Interviewer: The target is gamma-glutamylcyclotransferase from Sulfurimonas: MNYYLFGYGSIMSPKSASRGMKKVLHKDDFIHVVLNGYIRTWTAAELLFFEQTQKESTGVFLNLSEKVDKKTNGVLIPISEKELEHMKKREKNYDCVDVTNKIETSLENISVFTFITPLERQAKTGMPNAYIPARYLDILQDSFDTWGEDFENSYKSTTEDMNFTLMQGPYRFVDAQQQEHV

The starting minibinder is: NNEEAMEEFQELEEEFEKFVEEGGDDMEELMEFFEEFFDIDDEYEDEMDEELEEKADDLLDELLERLEELLD

Structure prediction before any mutation:
Amino acid sequence: MNYYLFGYGSIMSPKSASRGMKKVLHKDDFIHVVLNGYIRTWTAAELLFFEQTQKESTGVFLNLSEKVDKKTNGVLIPISEKELEHMKKREKNYDCVDVTNKIETSLENISVFTFITPLERQAKTGMPNAYIPARYLDILQDSFDTWGEDFENSYKSTTEDMNFTLMQGPYRFVDAQQQEHV
Amino acid sequence: NNEEAMEEFQELEEEFEKFVEEGGDDMEELMEFFEEFFDIDDEYEDEMDEELEEKADDLLDELLERLEELLD
């Protein structure tokens, strides 16, 4: 049984994924796939401190939302069963979802999991003092630079439009235990 | 604290720079630099300010670049 994490945000970047998972992940370890029944949305919310404003704000990050007839491109990242259990304990603010039967792939004997922000923790369009961090988009750009134009076009066609203002500059999570890993 | 973390990253960077300057091409030795990097990064994960994050990010870039060179 081969275990994989489905990455749809920052961990589509091998560097970001390596850092988040505390292990070396080379670009050849990544498998490009499509997830059926989900669309990528700007709905994950976390409390951030932005250096530009010296204030706490809601940071808005990518998430997955169930949507019949939609697809989301992304990557499979190899993970051990032990690493998966560790991530489940660490990512208490997320739902760990088994998406094995929704991945378009010819791979056999696999188990695929992803982490989704539950509805009660989601950002809603129009909420005040909420921003997409520009530095988060830089990580996504690294993914596009790594995987090329077809990957980037697939990302754009499987992601809802950004519906929050960008905030420039450095930020940190207010809850020091919380890190962006999806 | 951030000063301790910065010193550890700087010491690791200095050791890595010597490895590269001496023409180091041993994959096992390179993996040891990654292991030390992740040990430091994990130990100080909850304490990093912007300067420390940038230092860690830059050092990881250097390690990954060397990995690409050895795999090429």
């Amino acid at each position: 049984m081969n275990y994989y994490l489905f990455g749809y945000g920052s961990i589509m970047s091998p560097k970001s994924a390596s850092r988040g998972m505390k292990k070396v992940l080379h670009k050849d370890d990544f498998i490009h796939v499509v997830l059926n029944g989900y669309i990528r949305t700007w709905t994950a919310a976390e409390l951030l401190f932005f250096e530009q404003t010296q204030k706490e704000s809601t940071g808005v990050f990518l998430n997955l939302s169930e949507k019949v007839d939609k697809k989301t491109n992304g990557v499979l990242i190899p993970i051990s069963e032990k690493e998966l259990e560790h991530m489940k304990k660490r990512e208490k603010n997320y739902d760990c979802v088994d998406v094995t039967n929704k991945i378009e792939t010819s791979l056999e004997n696999i188990s695929v999991f992803t982490f989704i922000t539950p509805l009660e923790r989601q950002a809603k369009t129009g909420m005040p003092n909420a921003y997409i961090p520009a530095r988060y988009l830089d990580i996504l750009q690294d993914s596009f630079d790594t995987w090329g134009e077809d990957f980037e076009n697939s990302y754009k066609s499987t992601t809802e439009d950004m519906n929050f203002t960008l905030m420039q500059g450095p930020y940190r999570f207010v809850d020091a235990q919380q890190q962006e890993h999806v | 604290n951030n000063e301790e973390a910065m010193e550890e990253f700087q010491e690791l960077e200095e050791e890595f720079e010597k490895f590269v300057e001496e023409g180091g091409d041993d994959m096992e030795e390179l993996m040891e630099f990654f292991e030390e990097f992740f040990d430091i990064d994990d130990e100080y994960e909850d304490e990093m300010d912007e300067e420390l994050e940038e230092k860690a990010d830059d050092l990881l870039d250097e390690l990954l670049e060397r990995l690409e060179e050895l795999l090429d």

Designer: Every structure and outcome here is predicted, not measured.

Interviewer: Binder Phe34 rests on target Val24, Phe37 has no steady contact, and Glu45 salt-bridges target Lys22 and touches Gln179. How does F34M+F37L+E45M rank against the start?

Designer: The start is predicted to bind far more strongly. The mutant has no reliable placement. Losing an aromatic contact or a salt bridge could be responsible, but the mutations can't be separated.

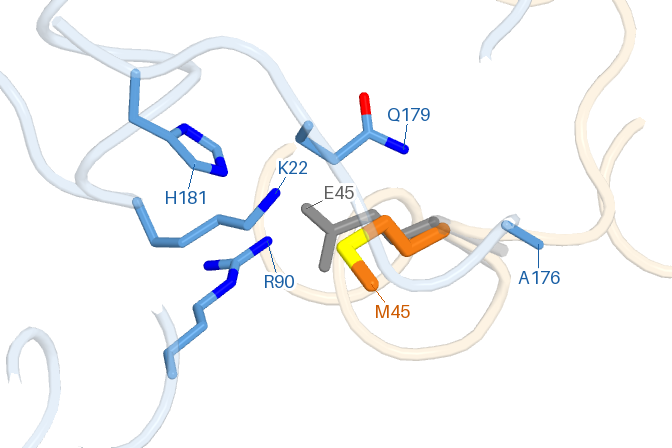
E45M overlaid on the earlier pose, with the old side chain gray, the new one orange and target residues, including Lys22 and Gln179, blue. Here and below, any dashes link polar atoms that lie close in one sampled model; some don't hold up in repeat predictions, and the text doesn't count them.

Interviewer: Glu68, in the binder's third helix, hydrogen-bonds to target His26. Would E68P bind any differently?

Designer: Yes, far more weakly in the prediction. Proline only grazes His26 and, lacking a backbone amide hydrogen, probably distorts the helix too.

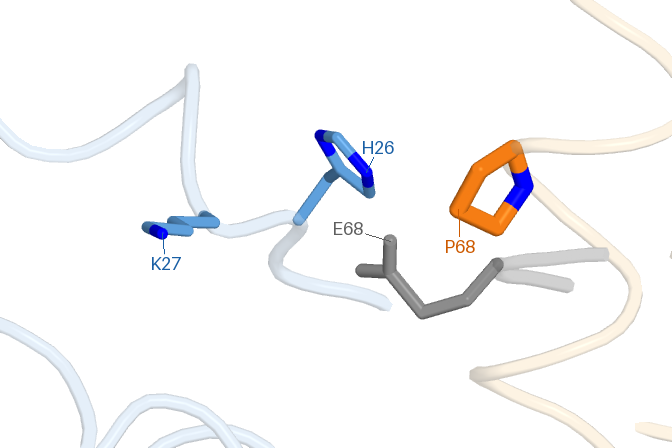
E68P beside target His26 and Lys27.

Interviewer: Binder Met48 grazes target Arg19, Glu54 has no steady partner, and Asp57 salt-bridges target Lys15 and Arg19. Does M48V+E54N+D57Q reduce affinity?

Designer: Yes, predicted affinity falls. Val48 meets target Arg172, Asn54 stays unengaged, and Gln57 only hydrogen-bonds to Lys15. The lost charge at 57 is a plausible cause, though not isolated.

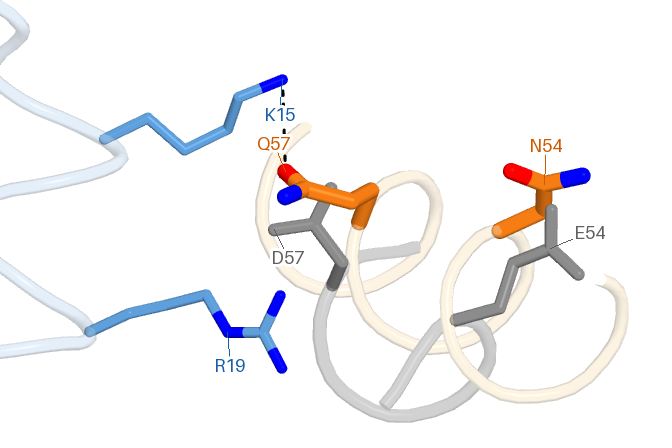
D57Q and E54N with target Lys15 and Arg19.

Interviewer: Binder Ala56 brushes target Arg19, Leu71 lies against target His26, and Phe37 has no firm contact. Suppose F37I+A56P+L71I is introduced?

Designer: Binding would probably weaken greatly, and no dependable pose emerges. I suspect proline inside the third helix, though either isoleucine could contribute.

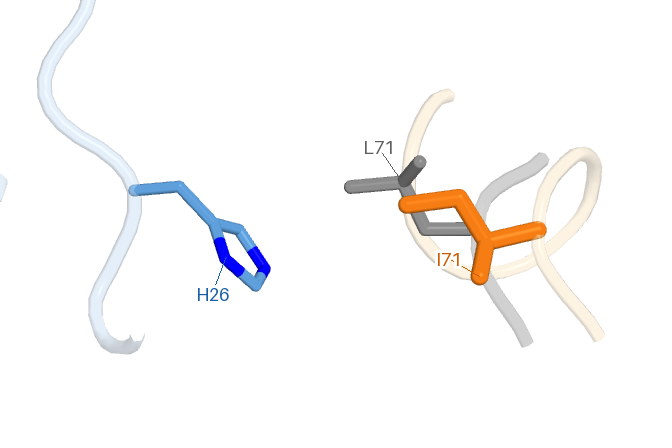
L71I overlaid on the earlier pose beside target His26.

Interviewer: Binder Glu53 salt-bridges target Arg19. Does E53S make the binder less sticky?

Designer: No, it is modelled as about equally sticky, and isn't kept. Serine hydrogen-bonds to Arg19, including a backbone bond, which may compensate for the lost charge.

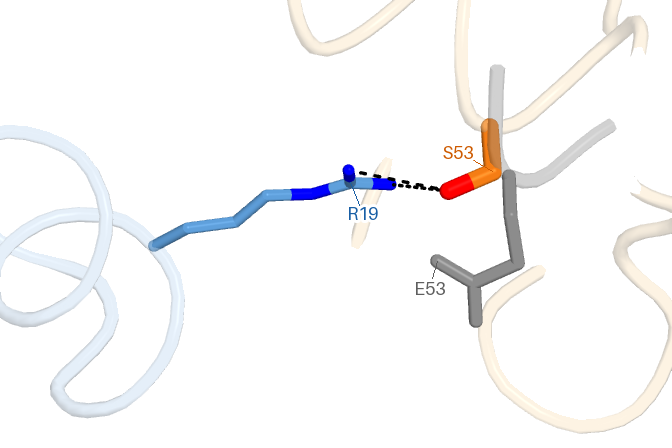
E53S beside target Arg19.

Interviewer: Asp46, in a binder loop, sits against target Ala176. How does D46G affect recognition?

Designer: Predicted recognition improves, so this becomes the working design. Glycine only skims target Ala176 and Gln179, while binder Glu68 gains packing against target His26. The contacts explain little; perhaps glycine's flexibility relaxes the loop.

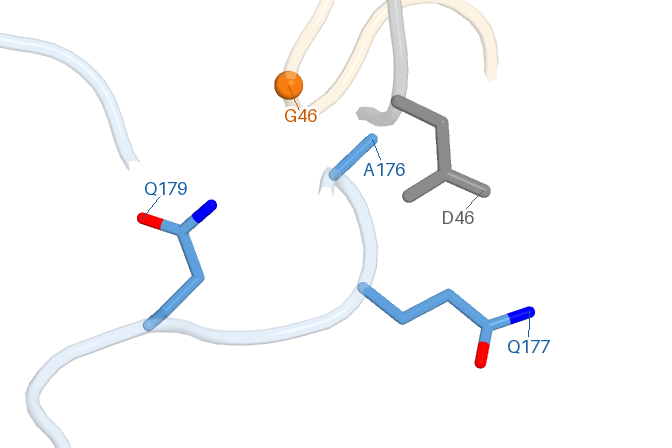
D46G with target Ala176, Gln177 and Gln179.

Interviewer: Gly24, in another binder loop, has no lasting target contact. Which binds more strongly, G24N or the working design?

Designer: Neither; their predictions look equivalent. Asparagine finds no partner either, and glycine stays.

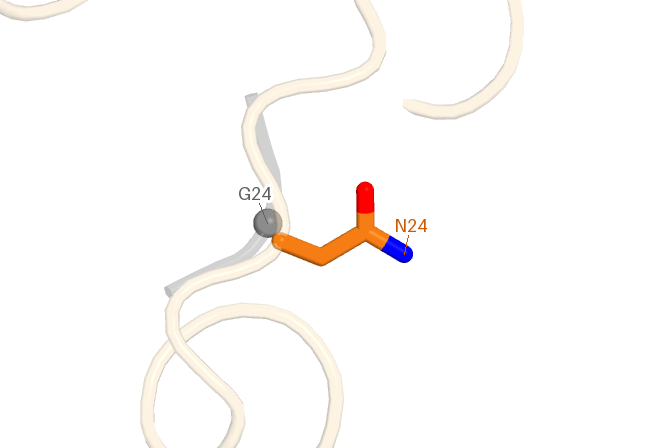
G24N, with no target residue close enough to draw.

Interviewer: Binder Glu68 now both hydrogen-bonds to target His26 and leans on it. Would E68D change binding?

Designer: Essentially no change is predicted, so it isn't adopted. The shorter aspartate loses the packing but holds the hydrogen bond, suggesting that packing is dispensable.

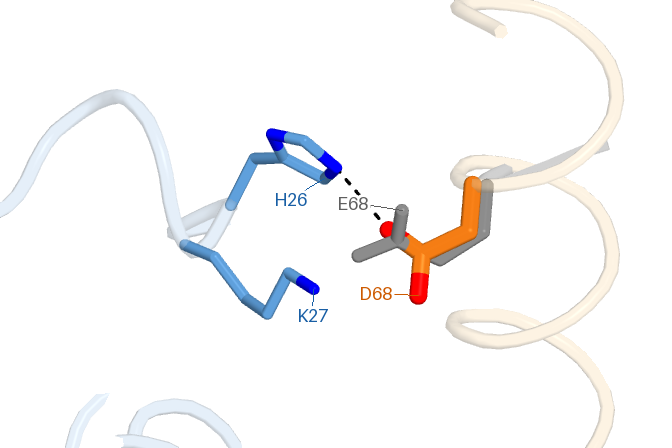
E68D beside target His26 and Lys27.

Interviewer: Asp41, in the binder's second helix, salt-bridges target Arg19 and Lys22. Does D41M lower affinity?

Designer: Yes, computed affinity drops sharply. Methionine lies against Arg19 but cannot pair with its charge, and binder Phe38 loses contact with target Val24. Binder Asp42 picks up a bridge to Lys22, apparently too little to replace an acid at 41.

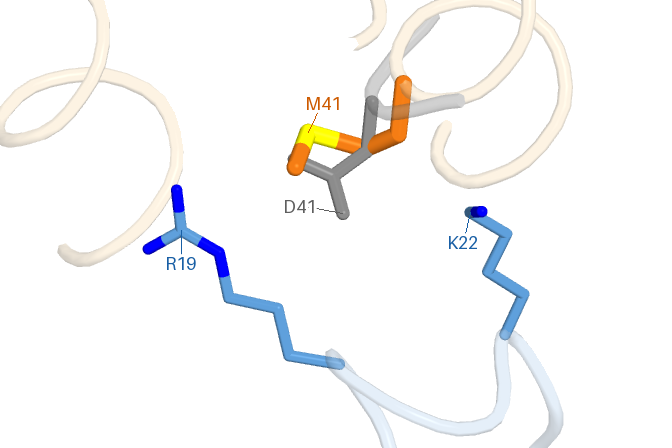
D41M with target Arg19 and Lys22.

Interviewer: Binder Asp41 has those same bridges, Asp57 pairs with target Arg19, and Asp61 with target Lys15. What would happen with D41Y+D57N+D61Q?

Designer: Binding is expected to weaken severely, with no trustworthy placement. Removing these acids together probably leaves the target's basic patch poorly matched.

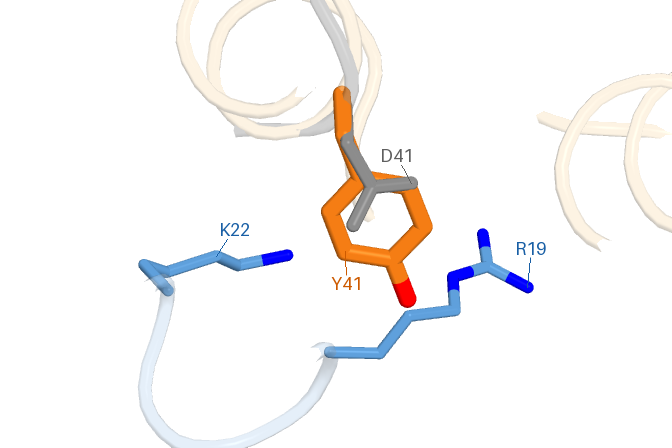
D41Y overlaid on the earlier pose near target Arg19 and Lys22.

Interviewer: Leu60, in the binder's third helix, nestles against target Lys15 and Arg19. Is the L60D mutant less sticky?

Designer: Yes, far less by prediction, and its pose is uncertain. An acid might seem suited to these neighbours, but lysine and arginine also have long hydrocarbon stems, which leucine probably covers better.

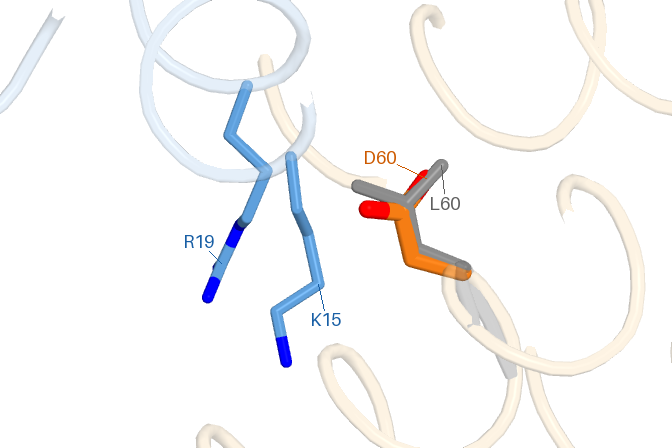
L60D overlaid on the earlier pose near target Lys15 and Arg19.

Interviewer: Binder Glu45 now bridges target Lys22 and Arg90 and touches Gln179. Binder Asp41 still pairs with target Arg19 and Lys22, while Phe37 lacks a partner. What does F37I+D41S+E45K do to recognition?

Designer: Modelled recognition suffers badly, leaving no convincing pose. Removing both acids and putting lysine near positive target residues likely trades attraction for repulsion, though each mutation's share is unknown.

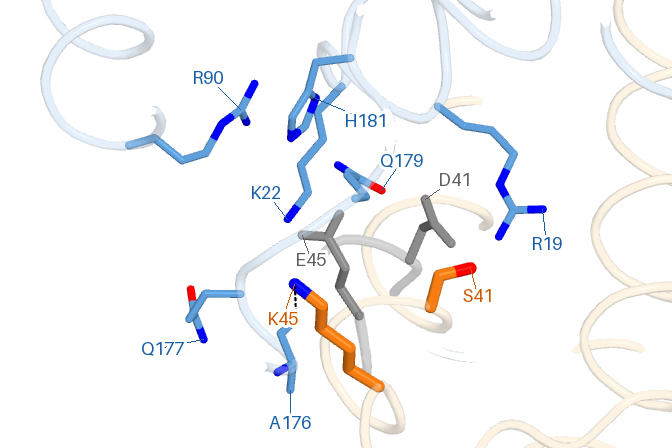
E45K and D41S with target residues including Arg19, Lys22 and Arg90.

Interviewer: Binder Ala56 hardly reaches target Arg19, Asp61 salt-bridges target Lys15, and Glu68 contacts target His26. Rank A56V+D61S+E68D against the working design.

Designer: The mutant is predicted to be stronger and becomes the working design. Val56 presses against Arg19, Ser61 hydrogen-bonds to Lys15, and Asp68 keeps the His26 hydrogen bond while adding a salt bridge to target Lys27. E68D alone makes little difference, so the gain probably needs at least one of the other mutations.

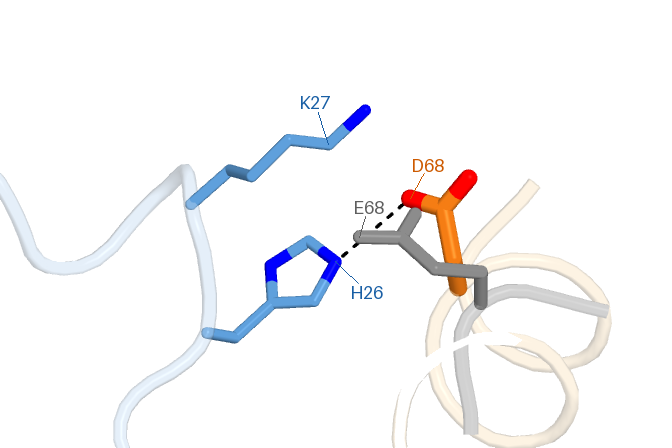
E68D with target His26 and Lys27.

Interviewer: Binder Glu54 has no consistent target contact. Would E54N alone bind differently?

Designer: No, predicted binding is essentially unchanged, and Glu54 stays. Asparagine is equally unengaged. That points to M48V or D57Q for the earlier loss, although the background now differs.

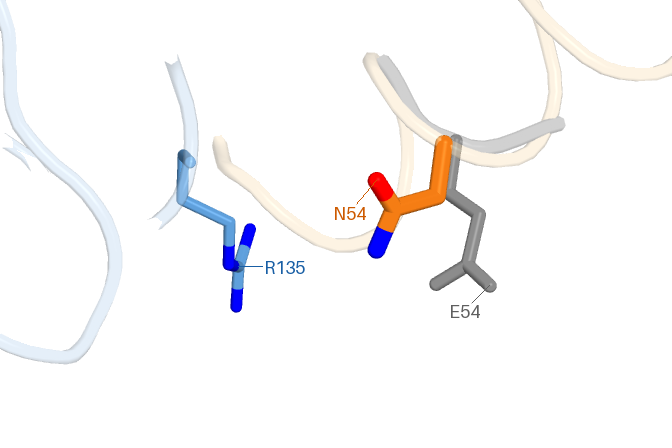
E54N near target Arg135.

Interviewer: Glu15, in the binder's first helix, also lacks a target partner. Does E15K reduce affinity?

Designer: No, computed affinity seems steady, and the mutation isn't carried forward. Lysine makes no stable contact, so the charge reversal is probably too remote to matter.

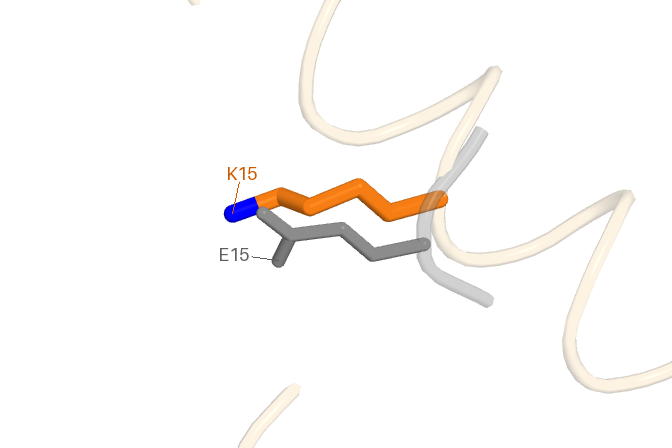
E15K, with no target residue within drawing range.

Interviewer: Binder Phe38 sits among target Ser18, Lys22, Lys23 and Val24. Binder Glu53 bridges target Arg19, and Val56 rests against it. Suppose F38Y+E53L+V56I is introduced?

Designer: Predicted binding weakens greatly, and the binder docks differently. Tyr38 meets target Pro14 and Lys15 and hydrogen-bonds to the backbone of target Leu25, while Leu53 and Ile56 have no steady contact. The added hydroxyl, the lost hold on Arg19, or both might drive the shift.

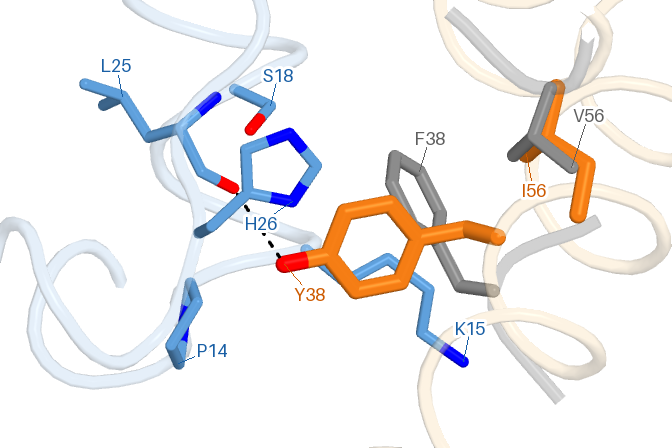
F38Y and V56I, with the designs superimposed, near target Pro14, Lys15 and Leu25.

Interviewer: Which design comes out best?

Designer: The one carrying D46G+A56V+D61S+E68D, with a confidently modelled interface and far better predicted binding than the start: NNEEAMEEFQELEEEFEKFVEEGGDDMEELMEFFEEFFDIDDEYEGEMDEELEEKVDDLLSELLERLDELLD

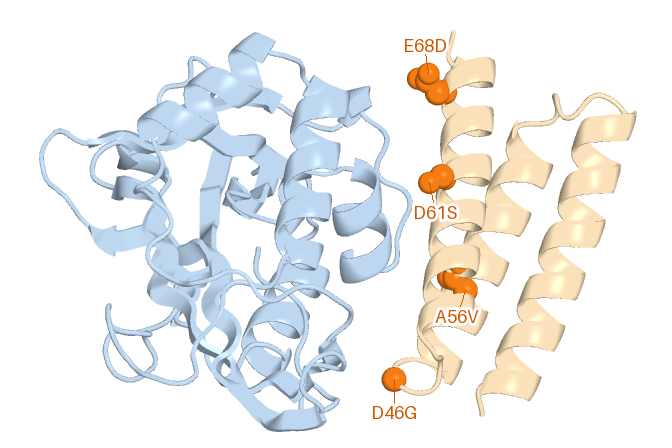
The final complex, with the target pale blue, the binder pale orange and side chains that differ from the start as orange spheres.

Interviewer: What does this target want from a binder?

Designer: The predictions favor acids and nonpolar side chains on the second and third helices, arranged around a basic patch. Binder Asp41, Glu53 and Asp57 pair with target Arg19; Asp42 and Glu45 with target Lys22; Glu50 with target Arg135; and Asp68 with target Lys27. The case for an acid is clearest at 41. Hydrogen-bonding serine is tolerated at 53 and, in combination, at 61.

For packing, they favor binder Phe34 and Phe38 around target Val24, Val56, Leu60 and Leu64 along the target's Lys15 and Arg19 side chains, and Leu67 and Leu71 against target His26. Of these, only Leu60 is tested alone. Glycine is preferred to aspartate at loop position 46.

They disfavor proline in the third helix, an acid at 60, and stripping negative charge from the interface, especially at 41 or at several positions together.